# A minibinder against a Shewanella heme-binding protein

A threonine near the end of a helix is the most distinctive residue of this site, since the starting binder closes around it from two helices at once. It belongs to a heme-binding protein from an unclassified Shewanella, and the binder is a 93-residue minibinder.

Target sequence: MTQLQLSDTEKMIEFAIAQAHTLNVTVNIAIVDTAGHLIAFQRMDGALVGAIDIAIKKAYTAALFQKPTHELGERSLPGQPLFGIESSNGGLITFAGGLPITFSENENVEKVCIGAIGVSGSTIENDLSIAKAALRL

Starting binder sequence: SDDPFEGFSKDQEIAFRIILSSPNPRAKLERSRGNVAAAVAKTKDPELKEALLENLDSIQRVIEKKGLGPSDVFKKFLRENGYDPERRLRAAQ

In silico complex, binder last:
């Protein structure tokens, strides 16, 4: 599979919500394609509305750079080569909670990025934990 | 072992340590336990159900090891749903 299907995203969102329940938090969950276009979005009841756009932009950032958003963030610190990158591409998020979605047919084939997930609404540690659970990592 | 995080991933341990350091950790853990148990009862996907049962066991182990409340009712609930609450202890031996 080289293209993310809606049914895949629905399962990922179920796992994300399960982890959010475990952590006793509510979050926004966004899933985008490789171009950063929105495929699916879920706001949990009570989730911070100010984090809606953040979740979408975490997914967007992870898709465009094919990296966890906090890894990009390490390079965007003061004194690092990508300092200030957050203003590129209409706004990027450089803290944890965005992950690329990768696929390979088997363990011997190199993984390729097929989209990304973004989670926001709690602490960045909780957001990342929920994103990892969605991808079953 | 008395480690409440035995068998947890590092990310899970960090997440539970955040809950334990927050205000009213007992109430939060009890709420999480109830929400996860309700989700177990409603889910039909076997993979999601197993993940929920593992999470429920994790919450229950933290509550028990931190002395925050009794565990017997939820251990029974785990067994009734096909999850052995001693699974992690036996795997460590």
């Amino acid at each position: 599979m080289t293209q993310l299907q809606l049914s895949d995203t629905e399962k990922m969102i179920e796992f994300a919500i399960a982890q959010a329940h475990t952590l006793n938090v509510t979050v926004n969950i966004a899933i985008v394609d490789t171009a950063g276009h929105l495929i699916a979005f879920q706001r949990m009841d009570g989730a911070l509305v100010g984090a809606i756009d953040i979740a979408i932009k975490k997914a967007y950032t992870a898709a465009l750079f094919q990296k966890p958003t906090h890894e990009l963030g390490e390079r965007s610190l003061p004194g690092q080569p990508l300092f200030g990158i957050e203003s590129s591409n209409g706004g990027l998020i450089t803290f944890a909670g965005g992950l690329p979605i990768t696929f390979s047919e088997n363990e011997n084939v190199e993984k390729v990025c097929i989209g990304a997930i973004g989670v926001s609404g709690s602490t960045i540690e909780n957001d990342l934990s929920i994103a990892k659970a969605a991808l079953r990592l | 072992s008395d480690d409440p995080f035995e068998g947890f991933s590092k990310d899970q341990e960090i997440a539970f340590r955040i809950i334990l350091s927050s205000p009213n950790p007992r109430a939060k853990l009890e709420r999480s336990r109830g929400n996860v148990a309700a989700a177990v009862a409603k889910t039909k996907d076997p993979e999601l159900k197993e993940a929920l049962l593992e999470n429920l066991d994790s919450i229950q182990r933290v509550i028990e090891k931190k002395g925050l409340g009794p565990s017997d009712v939820f251990k029974k609930f785990l067994r009734e749903n096909g999850y052995d609450p001693e699974r992690r202890l036996r795997a460590a031996q």

All structures and outcomes here come from computational prediction, and none is measured.

The threonine is target Thr22, approached by binder helices 2 and 3. Helix 3 continues past target Ala18 and Phe15, while helix 1 lies against target Leu23, Glu125 and Lys132. Each trial places mutations in the incumbent, the best binder so far, and is judged against it.

## Helix 1 and helix 2

In trial 1, the Asp11Tyr/Ala15Ile/Arg31Asn/Asn55Phe variant is predicted to bind the target far worse. No reliable complex emerges. Binder Asp11 gives up the charge that pairs with target Lys132, and Asn55 the amide that hydrogen-bonds to target Gln19 and Thr22. Position 15 grows bulkier against target Leu23, and position 31 shortens beside target Asn24. Lost polar contacts and crowding are both plausible causes.

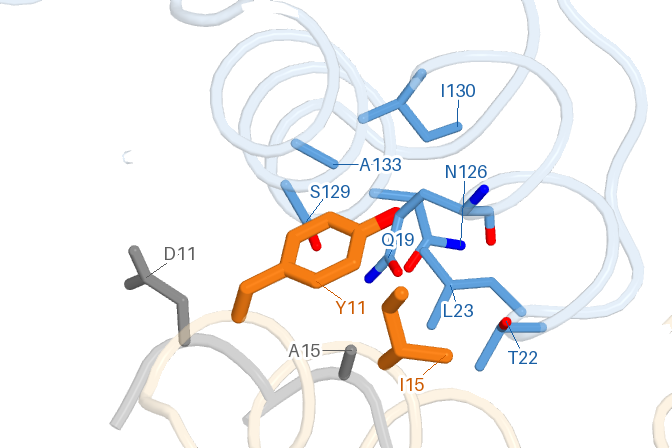
Asp11Tyr and Ala15Ile, laid onto the incumbent's pose near target Leu23, Asn126 and Ser129, with old side chains gray, new ones orange and target residues blue. In every panel, a dashed line is a polar contact in that particular model; the text follows the consensus of the predictions, so the two can differ.

Trial 2 brings Gln12Asp/Asn35Lys, with which the binder is expected to bind more tightly. Gln12 in helix 1 has no consistent partner, whereas Asp12 hydrogen-bonds to target Gln19, a carboxylate being a good acceptor for an amide. Lys35 in helix 2 rests against target His21, as the asparagine does. The new bond is an attractive explanation, although neither mutation is tested alone. Both pass into the new incumbent.

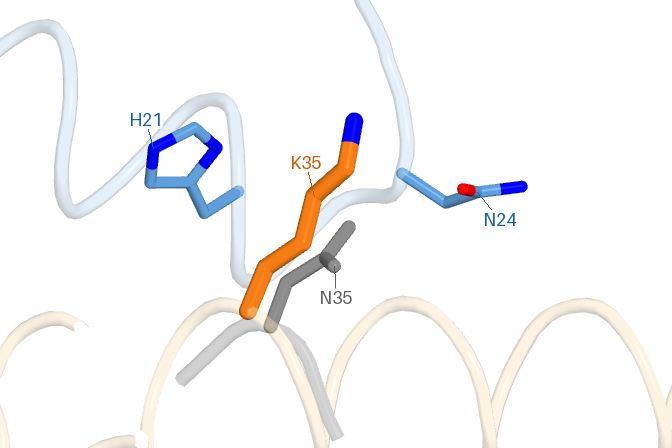
Asn35Lys beside target His21 and Asn24.

With Asp11Glu in trial 3, predicted binding suffers. The longer acid keeps the salt bridge to target Lys132 and also reaches target Leu128 and Ser129. Binder Asp12 gains a hydrogen bond to Ser129 and binder Asn55 one to target Gln19, while binder Lys28 loses its packing on target Asn24. These mostly added contacts do not explain the decline, and the incumbent stands.

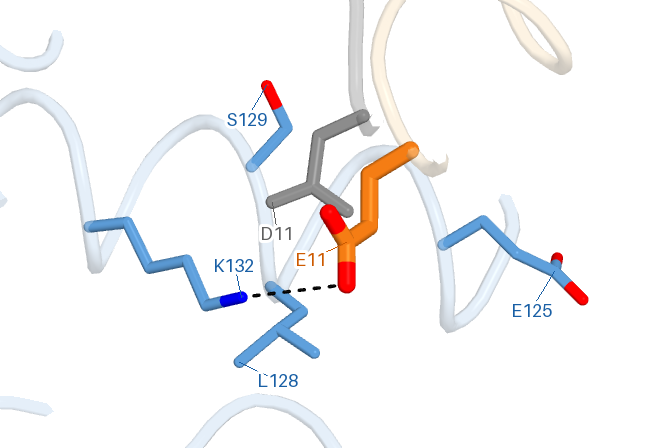
Asp11Glu with target Leu128, Ser129 and Lys132.

In the Asp11Glu/Ile18Glu/Lys28Arg/Arg31Gln variant of trial 4, the binder's modelled hold on the target is stronger. Glu11 makes the same contacts as in trial 3, the bonds from Asp12 and Asn55 reappear, and binder Phe16 moves from target Thr22 to Leu23. The other mutations lie at the rim. Position 18 grazes target Thr123 and now Asn126, Arg28 only brushes target Leu23 and Asn24 where lysine packs on the latter, and position 31 stays marginal. Since Asp11Glu alone is unfavorable, the gain seems to need one or more of its companions. All four are carried forward.

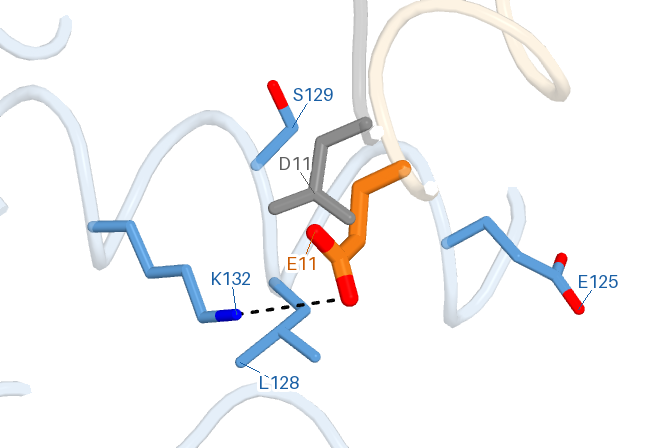
Asp11Glu near target Glu125, Leu128, Ser129 and Lys132.

The Glu11Asp/Glu18Leu variant of trial 5 has a lower predicted affinity than the incumbent. Asp11 still pairs with target Lys132 and packs against it, but no longer reaches Leu128 or Ser129. Leu18 makes firmer contact with target Thr123 than the glutamate does. Either the shorter reach or a hydrophobic group at a polar rim could be responsible, and both glutamates stay.

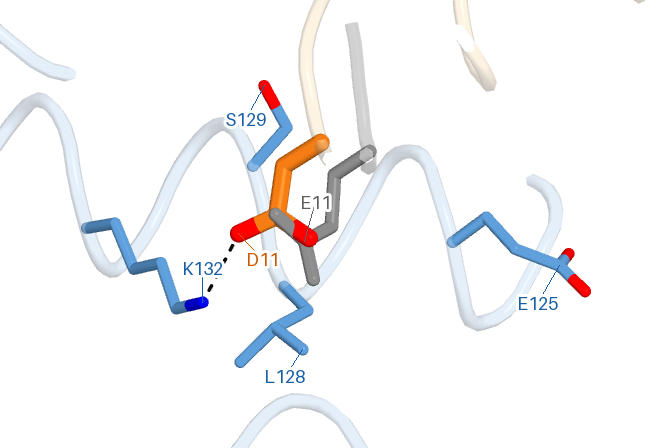
Glu11Asp with target Leu128, Ser129 and Lys132.

## Helix 3 and the surface around target Phe15

In trial 6, the Phe16Leu/Glu47Arg/Leu48Val/Asn55Arg variant is computed to bind far worse. Its position on the target cannot be assigned with confidence. Binder Glu47 forms salt bridges with target Lys11 and Arg136, which an arginine would be expected to repel. The mutations also shrink Phe16 on target Leu23 and Leu48 on target Glu14 and Phe15, and put a long cation in place of the hydrogen-bonding Asn55. Their individual costs cannot be separated.

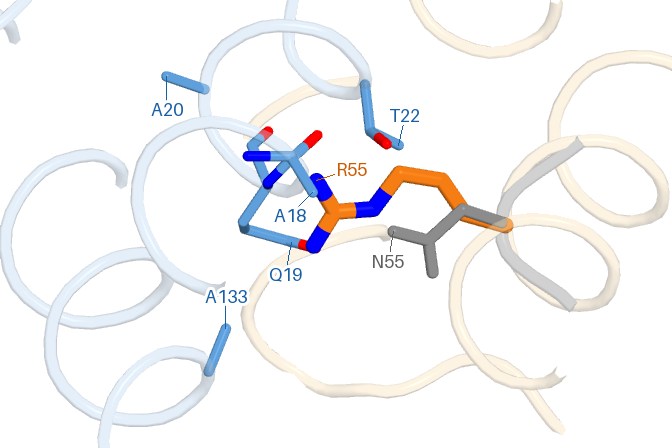
Asn55Arg, laid onto the incumbent's pose near target Ala18, Gln19 and Thr22.

With Leu52Glu alone, in trial 7, the binder is expected to bind much more loosely. Leu52 packs on target Ala18, and the glutamate variant finds no dependable pose. An alanine methyl group offers nothing to compensate a carboxylate for the water it sheds, so this position probably needs a nonpolar side chain.

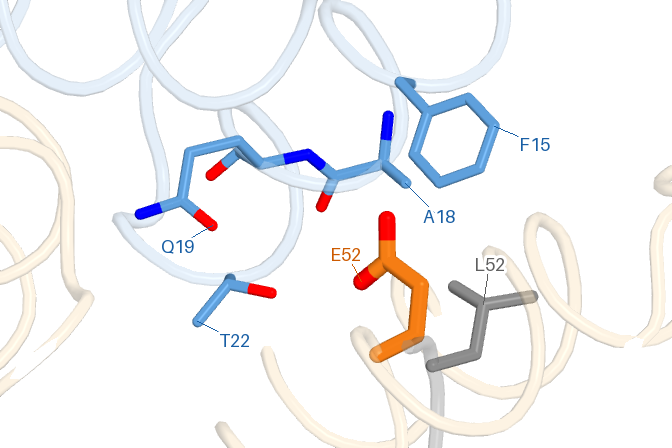
Leu52Glu, laid onto the incumbent's pose near target Phe15, Ala18, Gln19 and Thr22.

When trial 8 introduces Asp12Arg/Arg28Lys/Glu47Lys/Leu52Pro, predicted binding suffers severely. No credible pose is obtained. Charge is reversed at Asp12, which hydrogen-bonds to target Gln19 and Ser129, and at Glu47, which faces target Lys11 and Arg136. Proline replaces the leucine on target Ala18 and may distort helix 3. The exchange at the lightly engaged position 28 looks mild by comparison, though no cause is isolated.

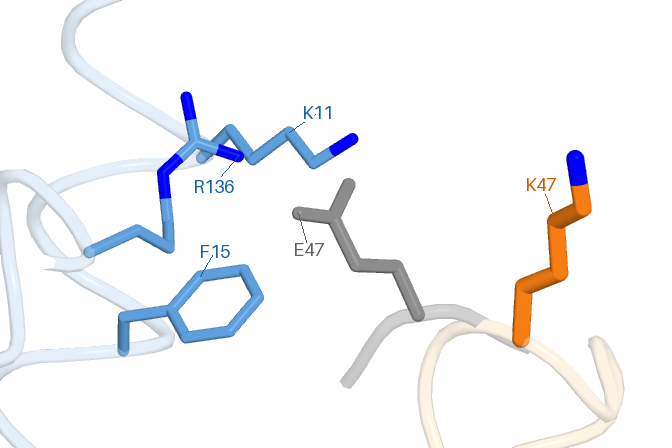
Glu47Lys, laid onto the incumbent's pose near target Lys11, Phe15 and Arg136.

In the Arg28Ala/Glu47Ala/Val62Ala/Val73Ala variant of trial 9, the modelled hold is much weaker. The arrangement of the complex becomes uncertain. Ala47 can make neither of the glutamate's salt bridges, and Ala28 drops a side chain that skims target Leu23 and Asn24. The valines, in helices 3 and 4, have no lasting target contact, but trimming them might loosen the binder's own fold.

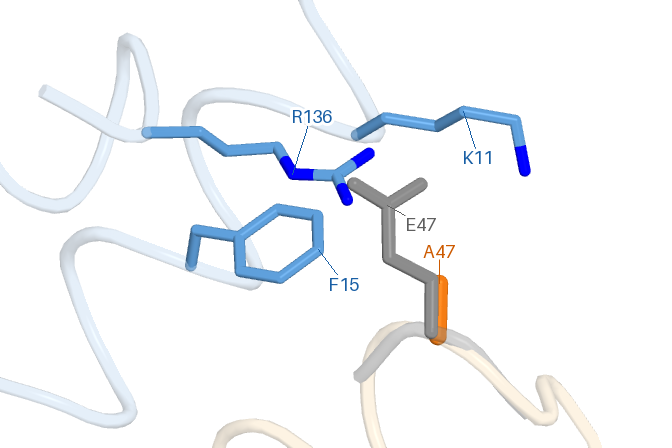
Glu47Ala with target Lys11, Phe15 and Arg136.

## Helix 2 and the neighboring loops

For Lys35Val, in trial 10, predicted affinity decreases relative to the incumbent. Both side chains pack on target His21, so the contacts do not distinguish them. Valine is short and β-branched, and may cover the ring less well or suit helix 2 less than lysine does. Lys35 is retained.

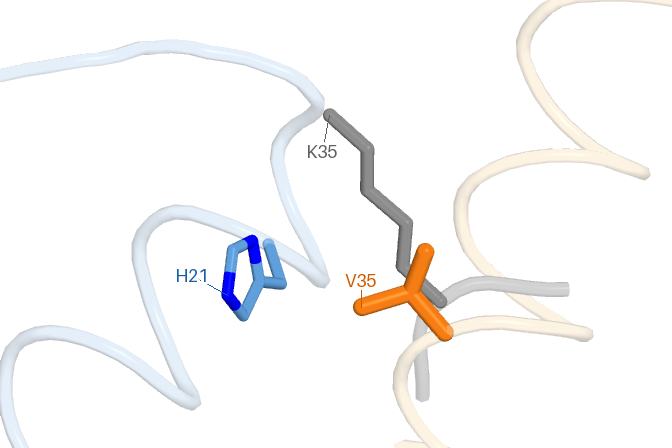
Lys35Val against target His21.

In trial 11, the Asn24Asp variant is predicted to bind the target better. This binder loop residue makes no steady contact with the target in either form. Nearby, however, binder Arg28 now hydrogen-bonds to the backbone of the target's own Asn24. The effect is presumably indirect, perhaps because the new carboxylate settles the loop or orients the arginine. Asp24 joins the incumbent.

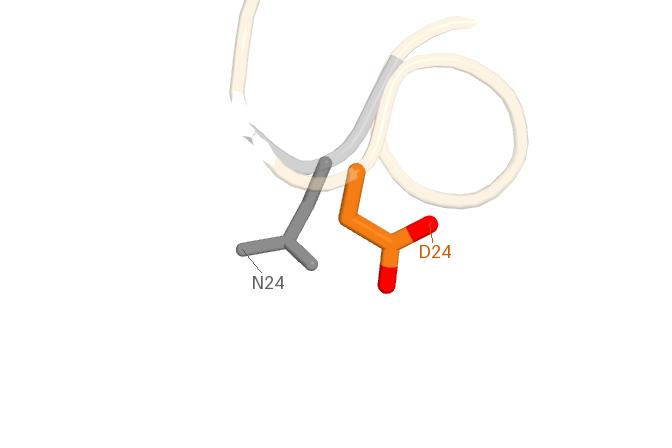
Asn24Asp on the binder, with no target residue close enough to be drawn.

Trial 12 combines Asp12Gln/Arg28Leu/Ser32Val/Pro70Ser, and the binder is expected to bind more loosely. Binder Ser32 hydrogen-bonds to the backbone of target His21, Thr22 and Asn24, whereas valine, lacking a hydroxyl, merely packs on Asn24. Leu28 loses the arginine's backbone bond. Gln12 keeps target Gln19 but trades Ser129 for packing on Thr22 and Leu23, and position 70 remains out of contact.

The binder also shifts on the target. Its Thr43 gains a hydrogen bond to target Glu14, but its Glu11 leaves target Leu128 and Lys132, and its Ile14 leaves target Glu125. The lost backbone bonds may be what holds the original alignment. The incumbent is kept.

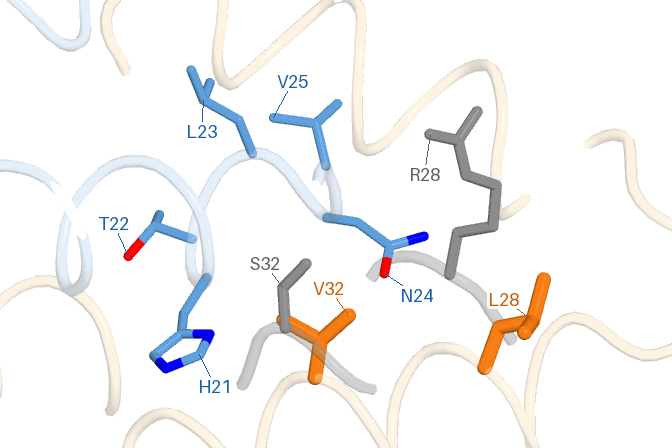
Ser32Val and Arg28Leu along target His21 to Val25.

With Ser32Asp/Asp45Glu in trial 13, predicted binding suffers greatly. No trustworthy pose remains. Aspartate cannot normally donate a hydrogen bond, and is likely to be repelled by backbone carbonyls where a serine hydroxyl fits. Binder Asp45, in a loop, pairs with target Lys11 but lies close to target Glu14, so lengthening it could also be costly.

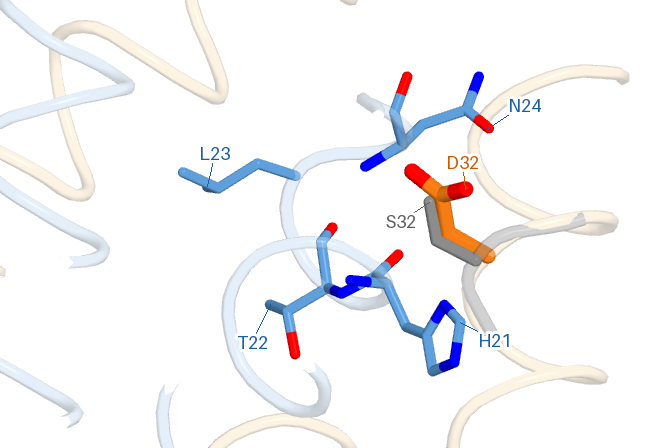
Ser32Asp, laid onto the incumbent's pose near target His21, Thr22, Leu23 and Asn24.

## The contacts around target Lys132 and Thr22

In the Glu11His variant of trial 14, the computed hold on the target is weaker. Histidine preserves the packing on target Leu128 and Ser129 and also packs on Lys132, but a hydrogen bond to that lysine replaces the salt bridge. Filling the space is apparently less valuable without a negative charge, and Glu11 stays.

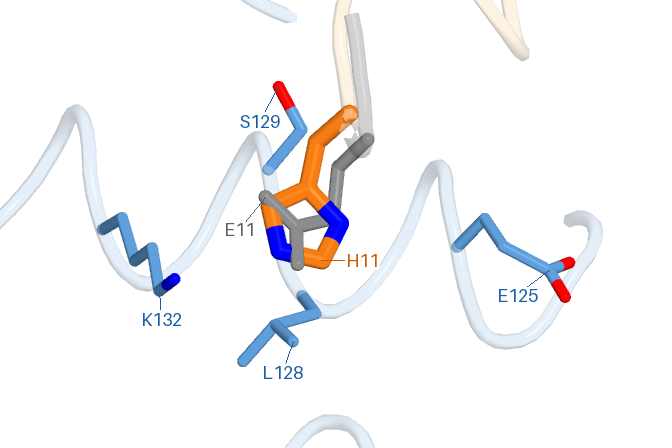
Glu11His with target Leu128, Ser129 and Lys132.

The Asp12Asn/Arg28Phe/Ala51Phe/Ile59Leu variant of trial 15 has a greatly decreased predicted affinity. It cannot be placed reliably. Asn12 neutralizes the group bonded to target Gln19 and Ser129, and Phe28 cannot reproduce the arginine's bond to the target backbone. Binder Ala51 already touches target Phe15, so a ring there may well clash, while Leu59 alters the shape presented to target Thr22. Any of these could contribute.

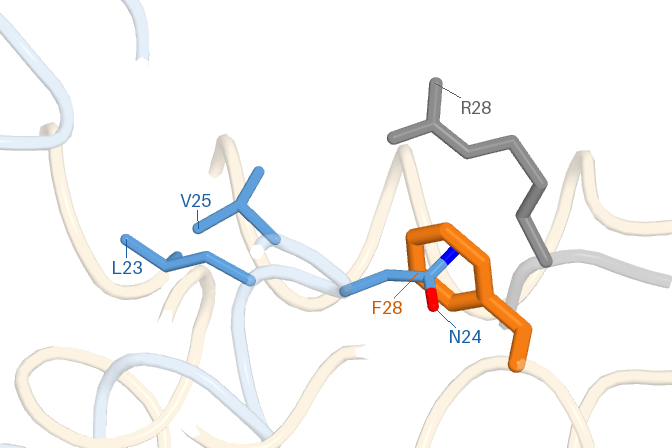
Arg28Phe, laid onto the incumbent's pose near target Leu23, Asn24 and Val25.

In trial 16, the Glu11His/Ser32Tyr/Asn55Thr/Ile59Leu variant is predicted to bind far worse. Its binding mode is unresolved. Glu11His is unfavorable by itself but preserves a pose, which implicates the other mutations. All of them change side chains that touch target Thr22. Tyrosine is probably too large for the serine's place against the backbone, and threonine may fall short of the asparagine's hydrogen-bond partners.

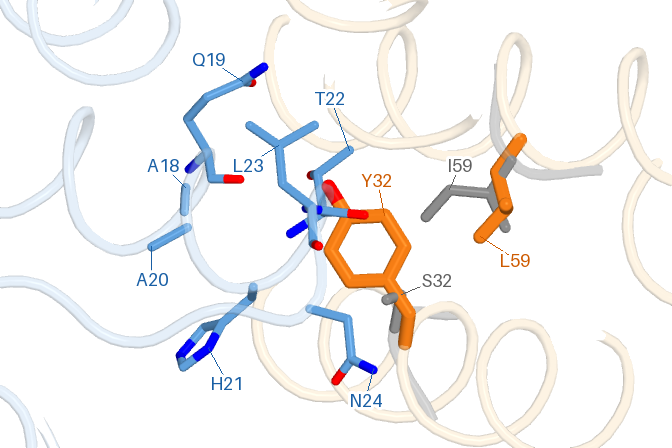
Ser32Tyr and Ile59Leu, laid onto the incumbent's pose near target His21, Thr22 and Leu23.

With only Asn55Ala, in trial 17, the binder is expected to bind much more loosely. No convincing complex forms. The mutation removes an amide that hydrogen-bonds to target Gln19 and Thr22 and packs on the latter. Since alanine suits a helix and is unlikely to clash, the lost interactions are the probable cause.

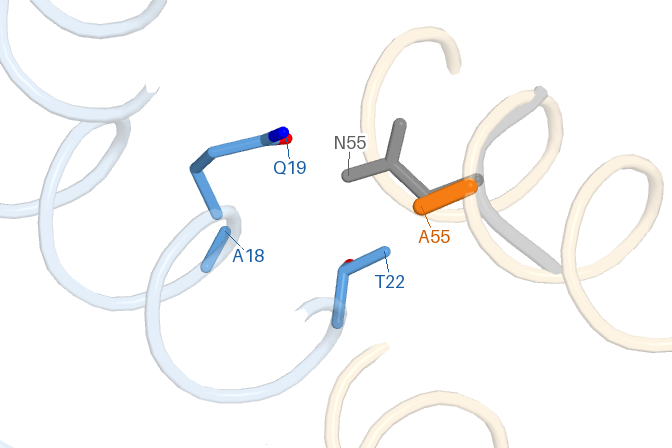
Asn55Ala, laid onto the incumbent's pose near target Ala18, Gln19 and Thr22.

For Glu11Ala/Gln31Ile, in trial 18, predicted binding falls sharply. Ala11 loses the salt bridge to target Lys132 and the packing on Leu128, and only grazes Ser129. Ile31, like the glutamine, scarcely meets target Asn24. Binder Phe16 also leaves target Leu23, and binder Arg28 loses its backbone bond. Trial 14 makes the missing acid a likely contributor, although Gln31Ile may share responsibility.

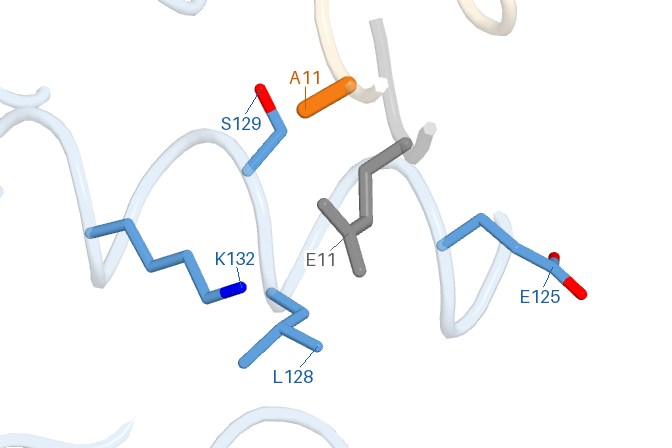
Glu11Ala with target Leu128, Ser129 and Lys132.

In the Ile63Met variant of trial 19, the binder's modelled hold is stronger. Neither residue at this helix 3 position keeps contact with the target, so the interface does not explain the gain. The flexible methionine may improve packing within the binder. It is carried forward.

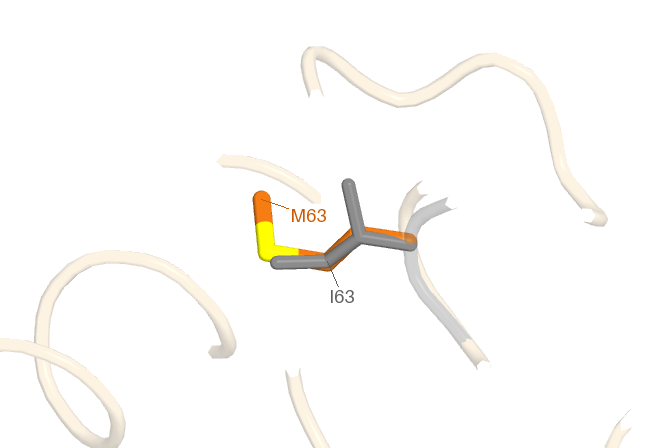
Ile63Met on the binder, with no target residue close enough to be drawn.

## The interface as a whole

The best design is that of trial 19, which carries Asp11Glu/Gln12Asp/Ile18Glu/Asn24Asp/Lys28Arg/Arg31Gln/Asn35Lys/Ile63Met. It is predicted to bind far better than the starting binder, with a confidently modelled interface.

Final binder sequence: SDDPFEGFSKEDEIAFREILSSPDPRARLEQSRGKVAAAVAKTKDPELKEALLENLDSIQRVMEKKGLGPSDVFKKFLRENGYDPERRLRAAQ

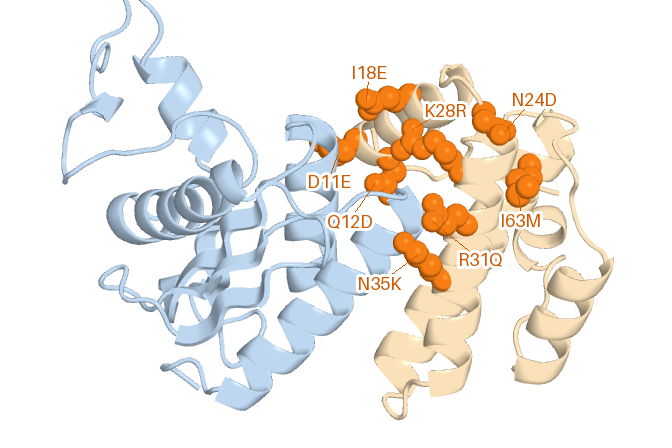
The final complex, with the target pale blue, the binder pale orange and side chains that differ from the start shown as orange spheres.

The predictions favor a binder that surrounds target Thr22 with compact polar groups and hydrophobic packing. Single mutations support Asn55 for hydrogen bonding to target Gln19 and Thr22, nonpolar Leu52 over target Ala18, and Lys35 rather than valine at target His21. Combined mutations suggest a small hydroxyl at position 32 and Arg28 for reaching the target backbone. The final model adds nonpolar cover from binder Val36 and Ile59 on target Thr22, Leu48 and Ala51 on target Phe15, and Ala15, Phe16 and Ile19 on target Leu23.

At the edges, the predictions favor acids. Binder position 11 pairs with target Lys132, with glutamate favored only alongside other rim mutations. Binder Asp12 bonds to target Gln19 and Ser129, and binder Glu47 bridges target Lys11 and Arg136, though neither is tested alone. Away from the contact surface, the models prefer binder Asp24 and Met63. They argue against a carboxylate at 52, truncation at 55 and loss of the acid at 11, and less directly against positive charge at 47 and bulk or negative charge at 32.